Researcher: The target is the flagellar export chaperone FliS from Planctomycetota.

Target sequence: MKGLETYQENTIITQSPGRIVVMLYDGAIKFLRYAITEMQAGNHEEKAKYMNKAEDIITELDTVLDMETGGEIAVNLRALYTFMIKNIHEGNIKKDPTKLEEVIKLLEELNQSWKAITN

Starting nanobody, numbered sequentially along the chain: QVQLVESGGGSVQAGGSLRLSCAASGNVPALVGMGWFRQGPGKEREGVASIMRVGGGTYYTDSVKGRFTISQDNAKNTIYLQMNSLKPEDTAMYFCAGAVMDTYGGRISGKWDYWGRGTQVTVSS

The predicted pose of the binder on its target:
């Protein structure tokens, strides 16, 4: 048990900042998929829980954007994260899983770029 | 690990059109965006237009809005700059650039880390 805890702690400490971002993207995608499952099952309280977790991750990604030195790329990333949050809210209100699928697709495409630089 | 090769430069008279192309190769999935910069005689390099690979968001510097159009063909890993209504002040070396995501100081940014050799555009009066 101690050895496993030490291994997990050392793994987190040695993760590059880019790998941490990949883990956040993977987490947001997973929570959105859980939200879709709960929505389709009619479990709207559980759906909202997972949507909130996904939104929290996306808000963190938005918060750490370097708007001062990031230029046009940072502006466009912020616009994309804003679109994602809008779609999550709209998907919740309208009970429309396609709004969440749009966000998942965008996150997966962005995550491919992060994964390519963390090799 | 990303190579960028521009083409399509040349000489045209004012009011004319040119279409620039930039093909990317290598670790292309690392690119979050691509764009065009230019440097005129005795001037600093300036951004002209850019496009996000994800979402397709674009940017244009004010002096080219309505005249230049950036587009992408992701199947060919290529971006284009359609330049219409060209003016002598558009004369410059045009560089293709590629942006990657970066995490400096605990913050997320895009950095223009990859550059082509440039292609000359000359617009005569």
């Amino acid at each position: 048990m101690k050895g496993l805890e030490t291994y997990q702690e050392n793994t987190i400490i040695t993760q590059s900042p880019g790998r941490i971002v990949v883990m956040l993207y993977d987490g947001a995608i997973k929570f959105l998929r859980y939200a879709i499952t709960e929505m389709q099952a009619g479990n709207h309280e559980e759906k909202a829980k997972y949507m909130n977790k996904a939104e929290d991750i996306i808000t963190e990604l938005d918060t750490v954007l370097d708007m001062e030195t990031g230029g046009e790329i940072a502006v466009n990333l912020r616009a994309l994260y804003t679109f994602m949050i809008k779609n999550i809210h709209e998907g919740n209100i309208k009970k429309d899983p396609t709004k969440l699928e749009e966000v998942i697709k965008l996150l997966e495409e962005l995550n491919q770029s992060w994964k390519a630089i963390t090799n | 690990q990303v190579q960028l090769v521009e083409s399509g430069g040349g000489s045209v008279q004012a009011g004319g059109s040119l279409r620039l192309s930039c093909a990317a190769s290598g670790n292309v999935p690392a690119l979050v965006g691509m764009g065009w910069f230019r440097q005129g005689p005795g001037k600093e390099r300036e951004g002209v237009a850019s496009i996000m690979r994800v979402g397709g968001g674009t940017y244009y510097t004010d002096s080219v809005k309505g005249r230049f159009t950036i587009s992408q063909d992701n199947a060919k890993n290529t971006i284009y700059l359609q330049m219409n209504s060209l003016k002598p002040e558009d004369t410059a070396m045009y560089f293709c650039a590629g942006a990657v995501m970066d995490t400096y100081g605990g913050r997320i940014s895009g950095k223009w880390d990859y550059w082509g050799r440039g292609t000359q555009v000359t617009v005569s009066s």

Modeller: Every structure and every effect on binding here comes from computation, not from experiment.

Researcher: The first step is V54A, in the binder's CDR2. How does its predicted affinity compare with the starting design's?

Modeller: It is predicted to fall short. V54 nestles among target L80, L106, E109 and L110, while alanine reaches only L110. Binder T103 also loses contact with target P17. The leucine-rich patch probably needs the two methyl groups that alanine lacks. The starting sequence remains the working design.

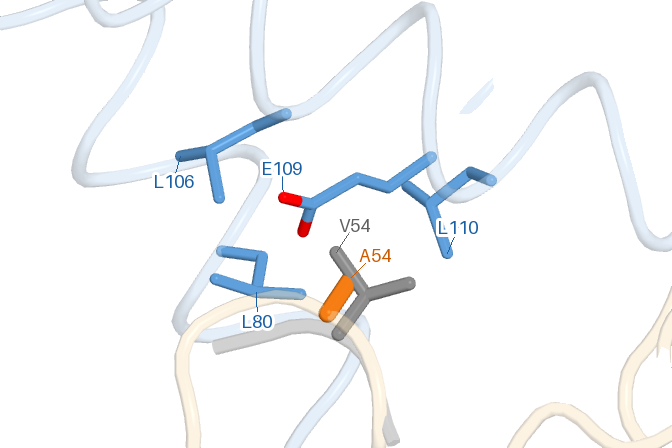
V54A beside target L80, L106, E109 and L110, with the old side chain gray, the new one orange and the target's residues blue. Dashes in these pictures mark polar contacts in a single prediction; a bond that most other predictions lack is treated as absent in the text.

Researcher: Does T103V, in CDR3, make this a better binder?

Modeller: Yes, the prediction is that it does. Threonine and valine both rest against target P17 and W114. They have nearly the same shape, but valine has a methyl in place of the hydroxyl, which likely suits those nonpolar rings better. T103V enters the working design.

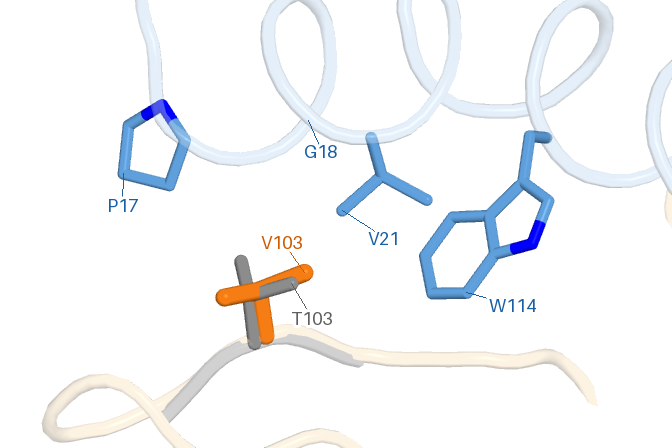
T103V with target P17, G18, V21 and W114.

Researcher: Next come Y59L in CDR2 with I108V and S109F in CDR3. Is this variant predicted to bind more strongly?

Modeller: No, it is predicted to bind far more weakly, and it cannot be placed reliably on the target. In the working design, Y59 lies against target E72, and S109 grazes target D66 and G70. I108 contacts target V64, L65 and W114, and its backbone hydrogen-bonds to those of V64 and D66. Trimming I108 or crowding a ring in at 109 could disturb that pairing, but the three edits cannot be separated. None is kept.

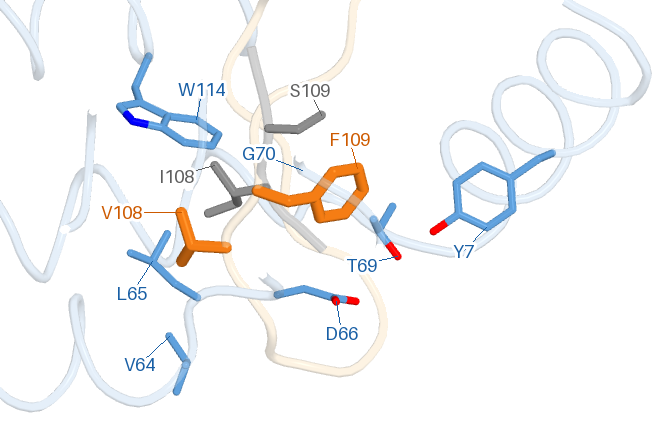
I108V and S109F with target Y7, V64, L65, D66, T69, G70 and W114.

Researcher: Does G110P, in CDR3, leave the target more firmly bound?

Modeller: Yes, more firmly in the model. Glycine only brushes target G70 and I73, whereas the proline ring sits against both and against A74. Binder I108 also gains contact with target V21, and binder S109 a hydrogen bond to target T69, though binder A99 eases away from I73. Proline probably helps by covering the helix surface and stiffening the loop. The working design takes G110P.

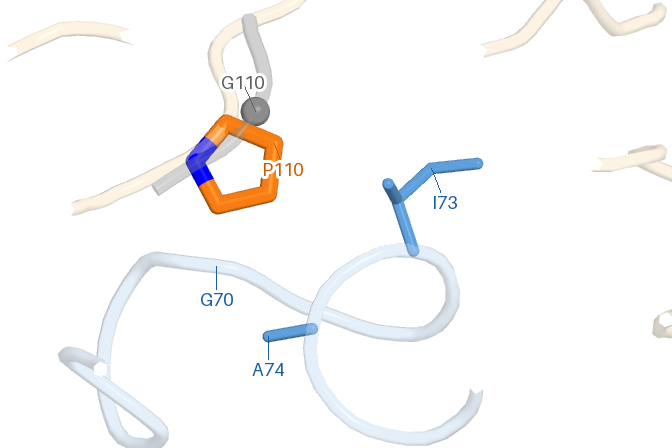
G110P with target G70, I73 and A74.

Researcher: How does A99M, also in CDR3, compare with the working design?

Modeller: Its predicted affinity falls far short, and no dependable binding arrangement emerges. A99 now makes only a glancing contact with target I73, but a light contact need not mean spare room. Methionine may simply be too long for this spot. Alanine stays.

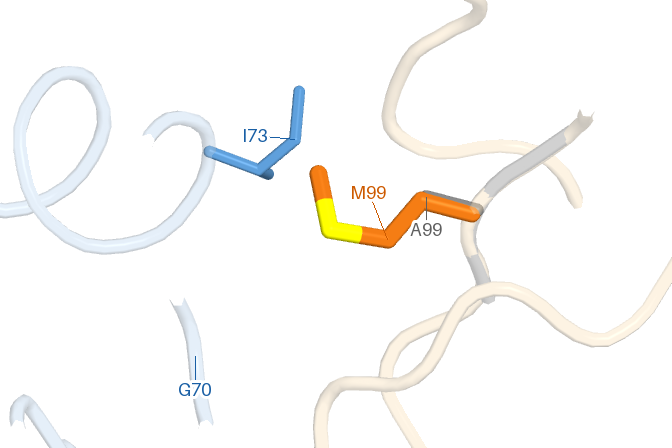
A99M laid onto the earlier design's pose, with target G70 and I73.

Researcher: Do V54A in CDR2, plus Y104R and P110S in CDR3, make a better binder?

Modeller: No, a much worse one by prediction, and the nanobody shifts on the target. Alanine at 54 again keeps only target L110. Serine at 110 keeps target I73 but gives up G70 and A74. Neither tyrosine nor arginine at 104 has a lasting contact. Thinning two nonpolar contacts at once is a plausible cause, although only V54A has been seen alone. The working design is unchanged.

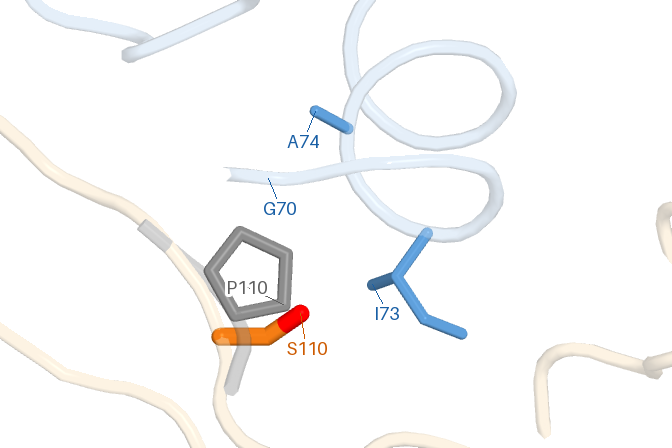
P110S with target G70, I73 and A74.

Researcher: Is a variant with M101P, D102G and S109T, all in CDR3, predicted to bind more strongly?

Modeller: Yes, it appears to bind more strongly. M101 touches target L77 and W114; proline leaves L77 and meets S113, W114 and I117. D102 has no consistent partner, and glycine just skims W114. S109 contacts target D66 and hydrogen-bonds to T69 and the G70 backbone, while threonine hydrogen-bonds to D66 and leans on both D66 and T69. In CDR2, binder M52 regains target I73 and binder R53 gains a hydrogen bond to target Q112. A rigid proline beside a flexible glycine may seat the loop better, but no single edit can take the credit. All three are carried forward.

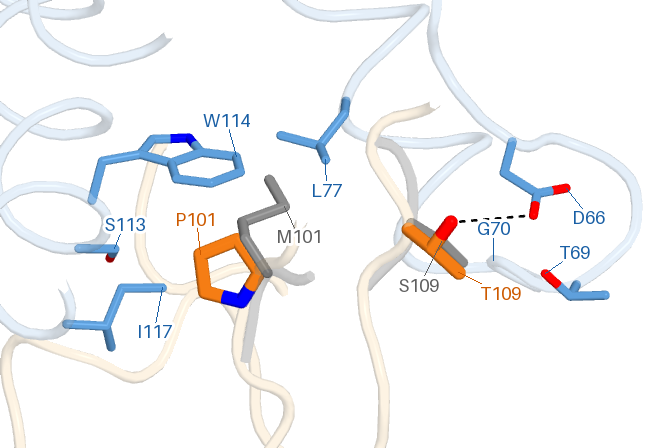
M101P and S109T with target D66, T69, G70, L77, S113, W114 and I117.

Researcher: Is the target held more firmly with W112F, near the end of CDR3?

Modeller: No, about as firmly in the prediction. Both rings lie against target I73, so the smaller aromatic seems sufficient. Binder V100 loses its contact with target I117 at no evident cost. The working design keeps tryptophan.

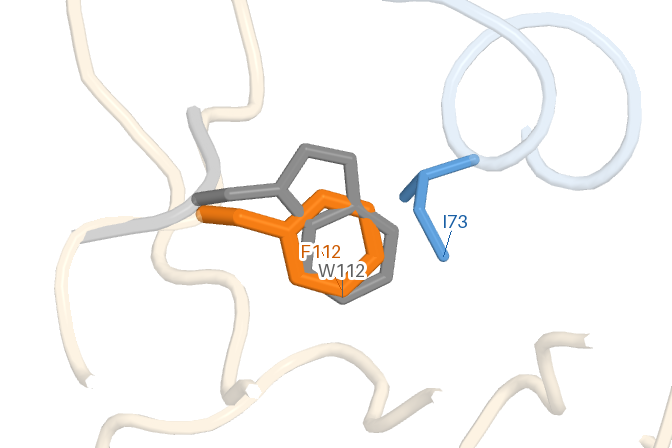
W112F with target I73.

Researcher: Where does G33P, in CDR1, stand against the working design?

Modeller: Far below it in predicted affinity, with no trustworthy placement on the target. G33 is only in slight contact with target I73. Proline adds bulk, restricts the backbone and removes its amide hydrogen, any of which might upset the nanobody's shape or fit here. Glycine stays.

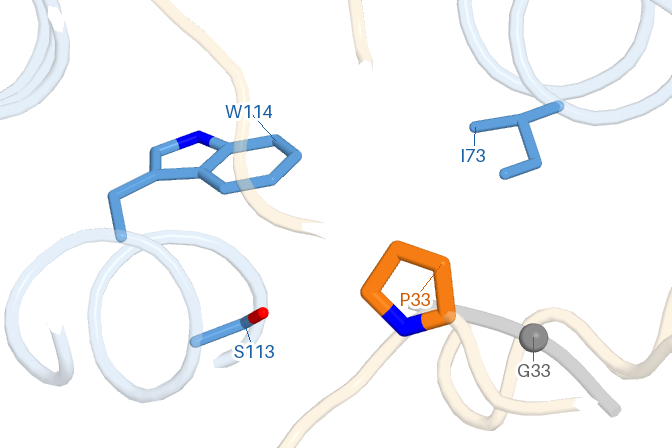
G33P with target I73, S113 and W114.

Researcher: Does N27V, also in CDR1, improve the binder?

Modeller: No, it is predicted to be much the same. N27 hydrogen-bonds to the backbone of target A116, which the valine side chain can only graze. That bond lies near the end of the target chain and may be worth little if water can replace it. N27 is retained.

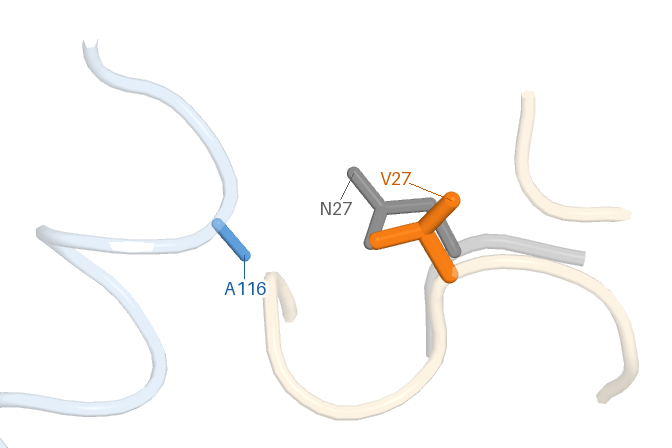
N27V with target A116.

Researcher: Is stronger binding predicted for P29T in CDR1 together with T109S and P110G in CDR3?

Modeller: No, binding appears weaker. Position 29 keeps its backbone hydrogen bond to target S113. Serine at 109 loses the hydrogen bond to target D66 and the contact with T69, merely brushing D66 and G70. Glycine at 110 loses target A74 and only skims G70 and I73. Binder R53 also lets go of target Q112. The loosened CDR3 is the likely cause, consistent with the earlier gain from G110P, though the edits' shares are unknown. None is adopted.

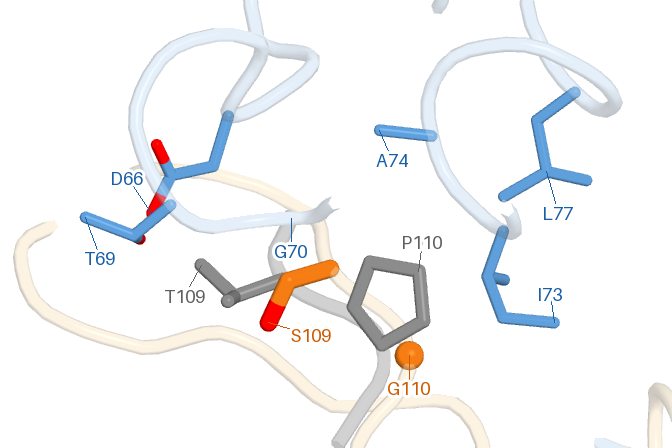
P110G and T109S with target D66, T69, G70, I73, A74 and L77.

Researcher: Does R107K, in CDR3, give a firmer hold on the target?

Modeller: No, the modelled hold is about equally firm. Arginine and lysine both lie against target D66. Each offers a long, positively charged side chain beside that acidic residue, which may be why they are interchangeable. Arginine stays.

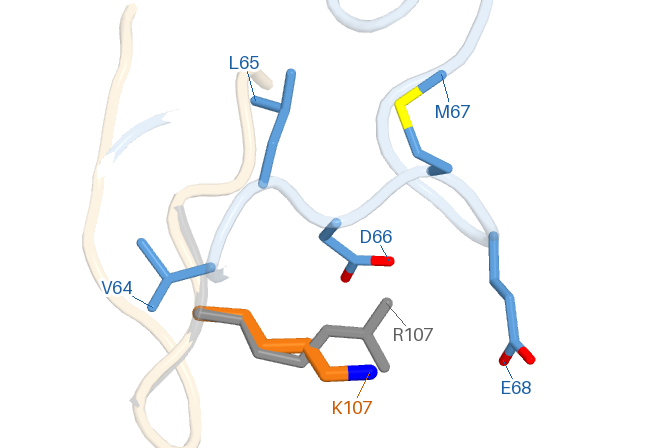
R107K with target V64, L65, D66, M67 and E68.

Researcher: How does R53F, in CDR2, compare in affinity?

Modeller: It is predicted to fall far short. R53 hydrogen-bonds to target Q112, S113 and the backbone of E109. Phenylalanine cannot make those bonds and finds no stable contact. The nanobody shifts, with binder M52 leaving target I73 and binder V100 leaving target I117. This suggests that the arginine helps fix the binder's orientation, and it remains in the working design.

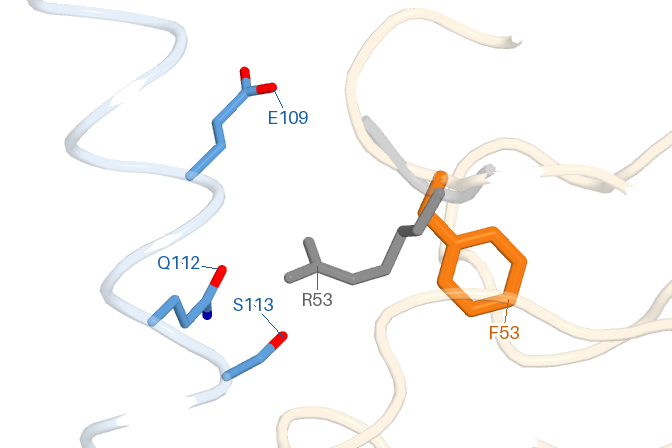
R53F with target E109, Q112 and S113.

Researcher: Do Y59K in CDR2, with G102E and G105D in CDR3, make a better binder?

Modeller: No, the model makes it a worse one. Lysine keeps the tyrosine's contact with target E72 and adds V75. Glutamate at 102 skims target W114, as glycine does. Aspartate at 105 loses the glycine's faint contact with target E5, and binder V100 loses target I117. These small changes do not clearly explain the result. Replacing two glycines with acids might strain the loop or repel acidic target residues, but no edit is isolated. All three are dropped.

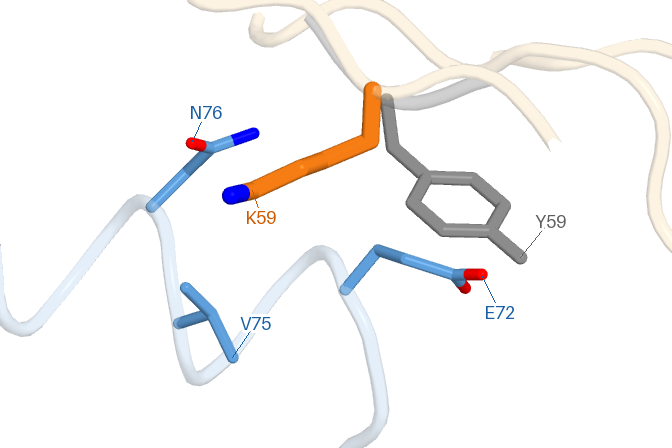
Y59K with target E72, V75 and N76.

Researcher: Is Y59F alone, in CDR2, predicted to bind more strongly?

Modeller: No, it appears comparable. The ring still rests on target E72, so the tyrosine hydroxyl seems dispensable. Binder R53 loses its hydrogen bond to target Q112, which suggests that this one bond is not essential. Tyrosine stays.

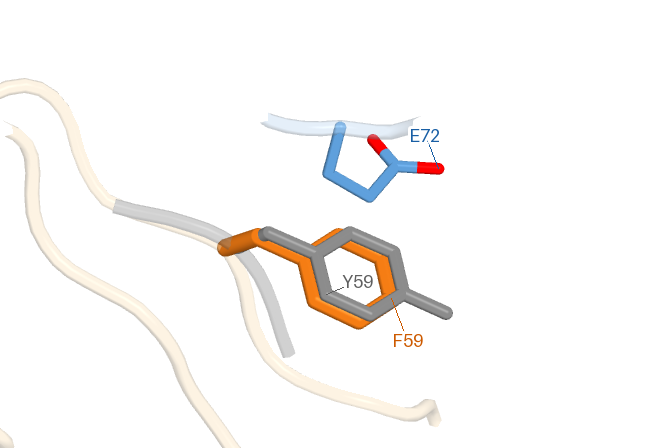
Y59F with target E72.

Researcher: Do P29G in CDR1, R53S in CDR2 and P110A in CDR3 leave the target more firmly bound?

Modeller: No, far less firmly according to the prediction. Glycine at 29 preserves the backbone hydrogen bond to target S113. Serine at 53 loses all the arginine's hydrogen bonds, and alanine at 110 retains only target I73. Binder T109 trades its hydrogen bond to target D66 for one to the G70 backbone, and binder R107 gains target V64. The losses at 53 and 110 fit the earlier steps, though neither can be blamed alone. These edits are not kept.

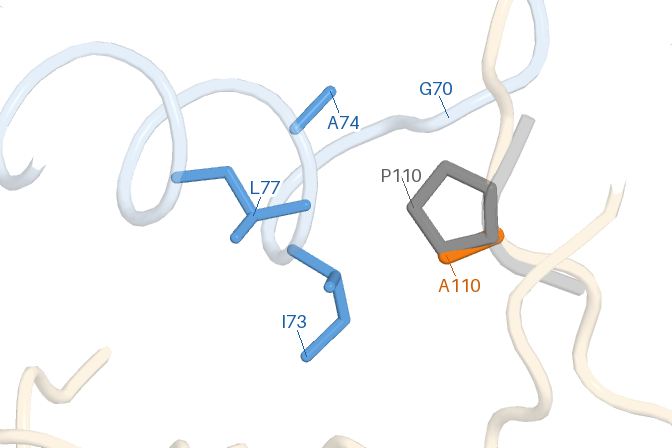
P110A with target G70, I73, A74 and L77.

Researcher: Which design is best overall?

Modeller: The working design with M101P, D102G, T103V, S109T and G110P, all in CDR3. It is predicted to bind far better than the starting nanobody, and its interface is modelled with confidence.

Final sequence: QVQLVESGGGSVQAGGSLRLSCAASGNVPALVGMGWFRQGPGKEREGVASIMRVGGGTYYTDSVKGRFTISQDNAKNTIYLQMNSLKPEDTAMYFCAGAVPGVYGGRITPKWDYWGRGTQVTVSS

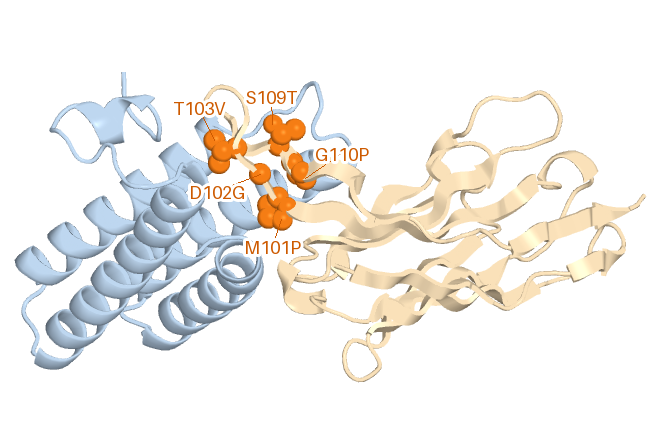
The whole final complex, with the target pale blue, the binder pale orange and the side chains that differ from the start as orange spheres.

Researcher: What does this target want from a binder?

Modeller: The predictions favor compact nonpolar side chains against its helices: binder V54 in the patch of target L80, L106 and L110, binder V103 against target P17 and W114, and binder P110 over target G70, I73 and A74. Binder M52 and I108 add nonpolar contacts. P101, G102 and T109 are favored as a set.

The favored polar contacts are the hydrogen bonds from binder R53 to target E109 and S113, and the backbone pairing of binder I108 with target V64 and D66. There is latitude elsewhere in the binder: phenylalanine serves at 59 or 112, lysine at 107 and valine at 27.

The predictions argue against shrinking binder V54, replacing R53 or P110, or putting methionine at 99 or proline at 33, where small residues appear to matter despite hardly contacting the target.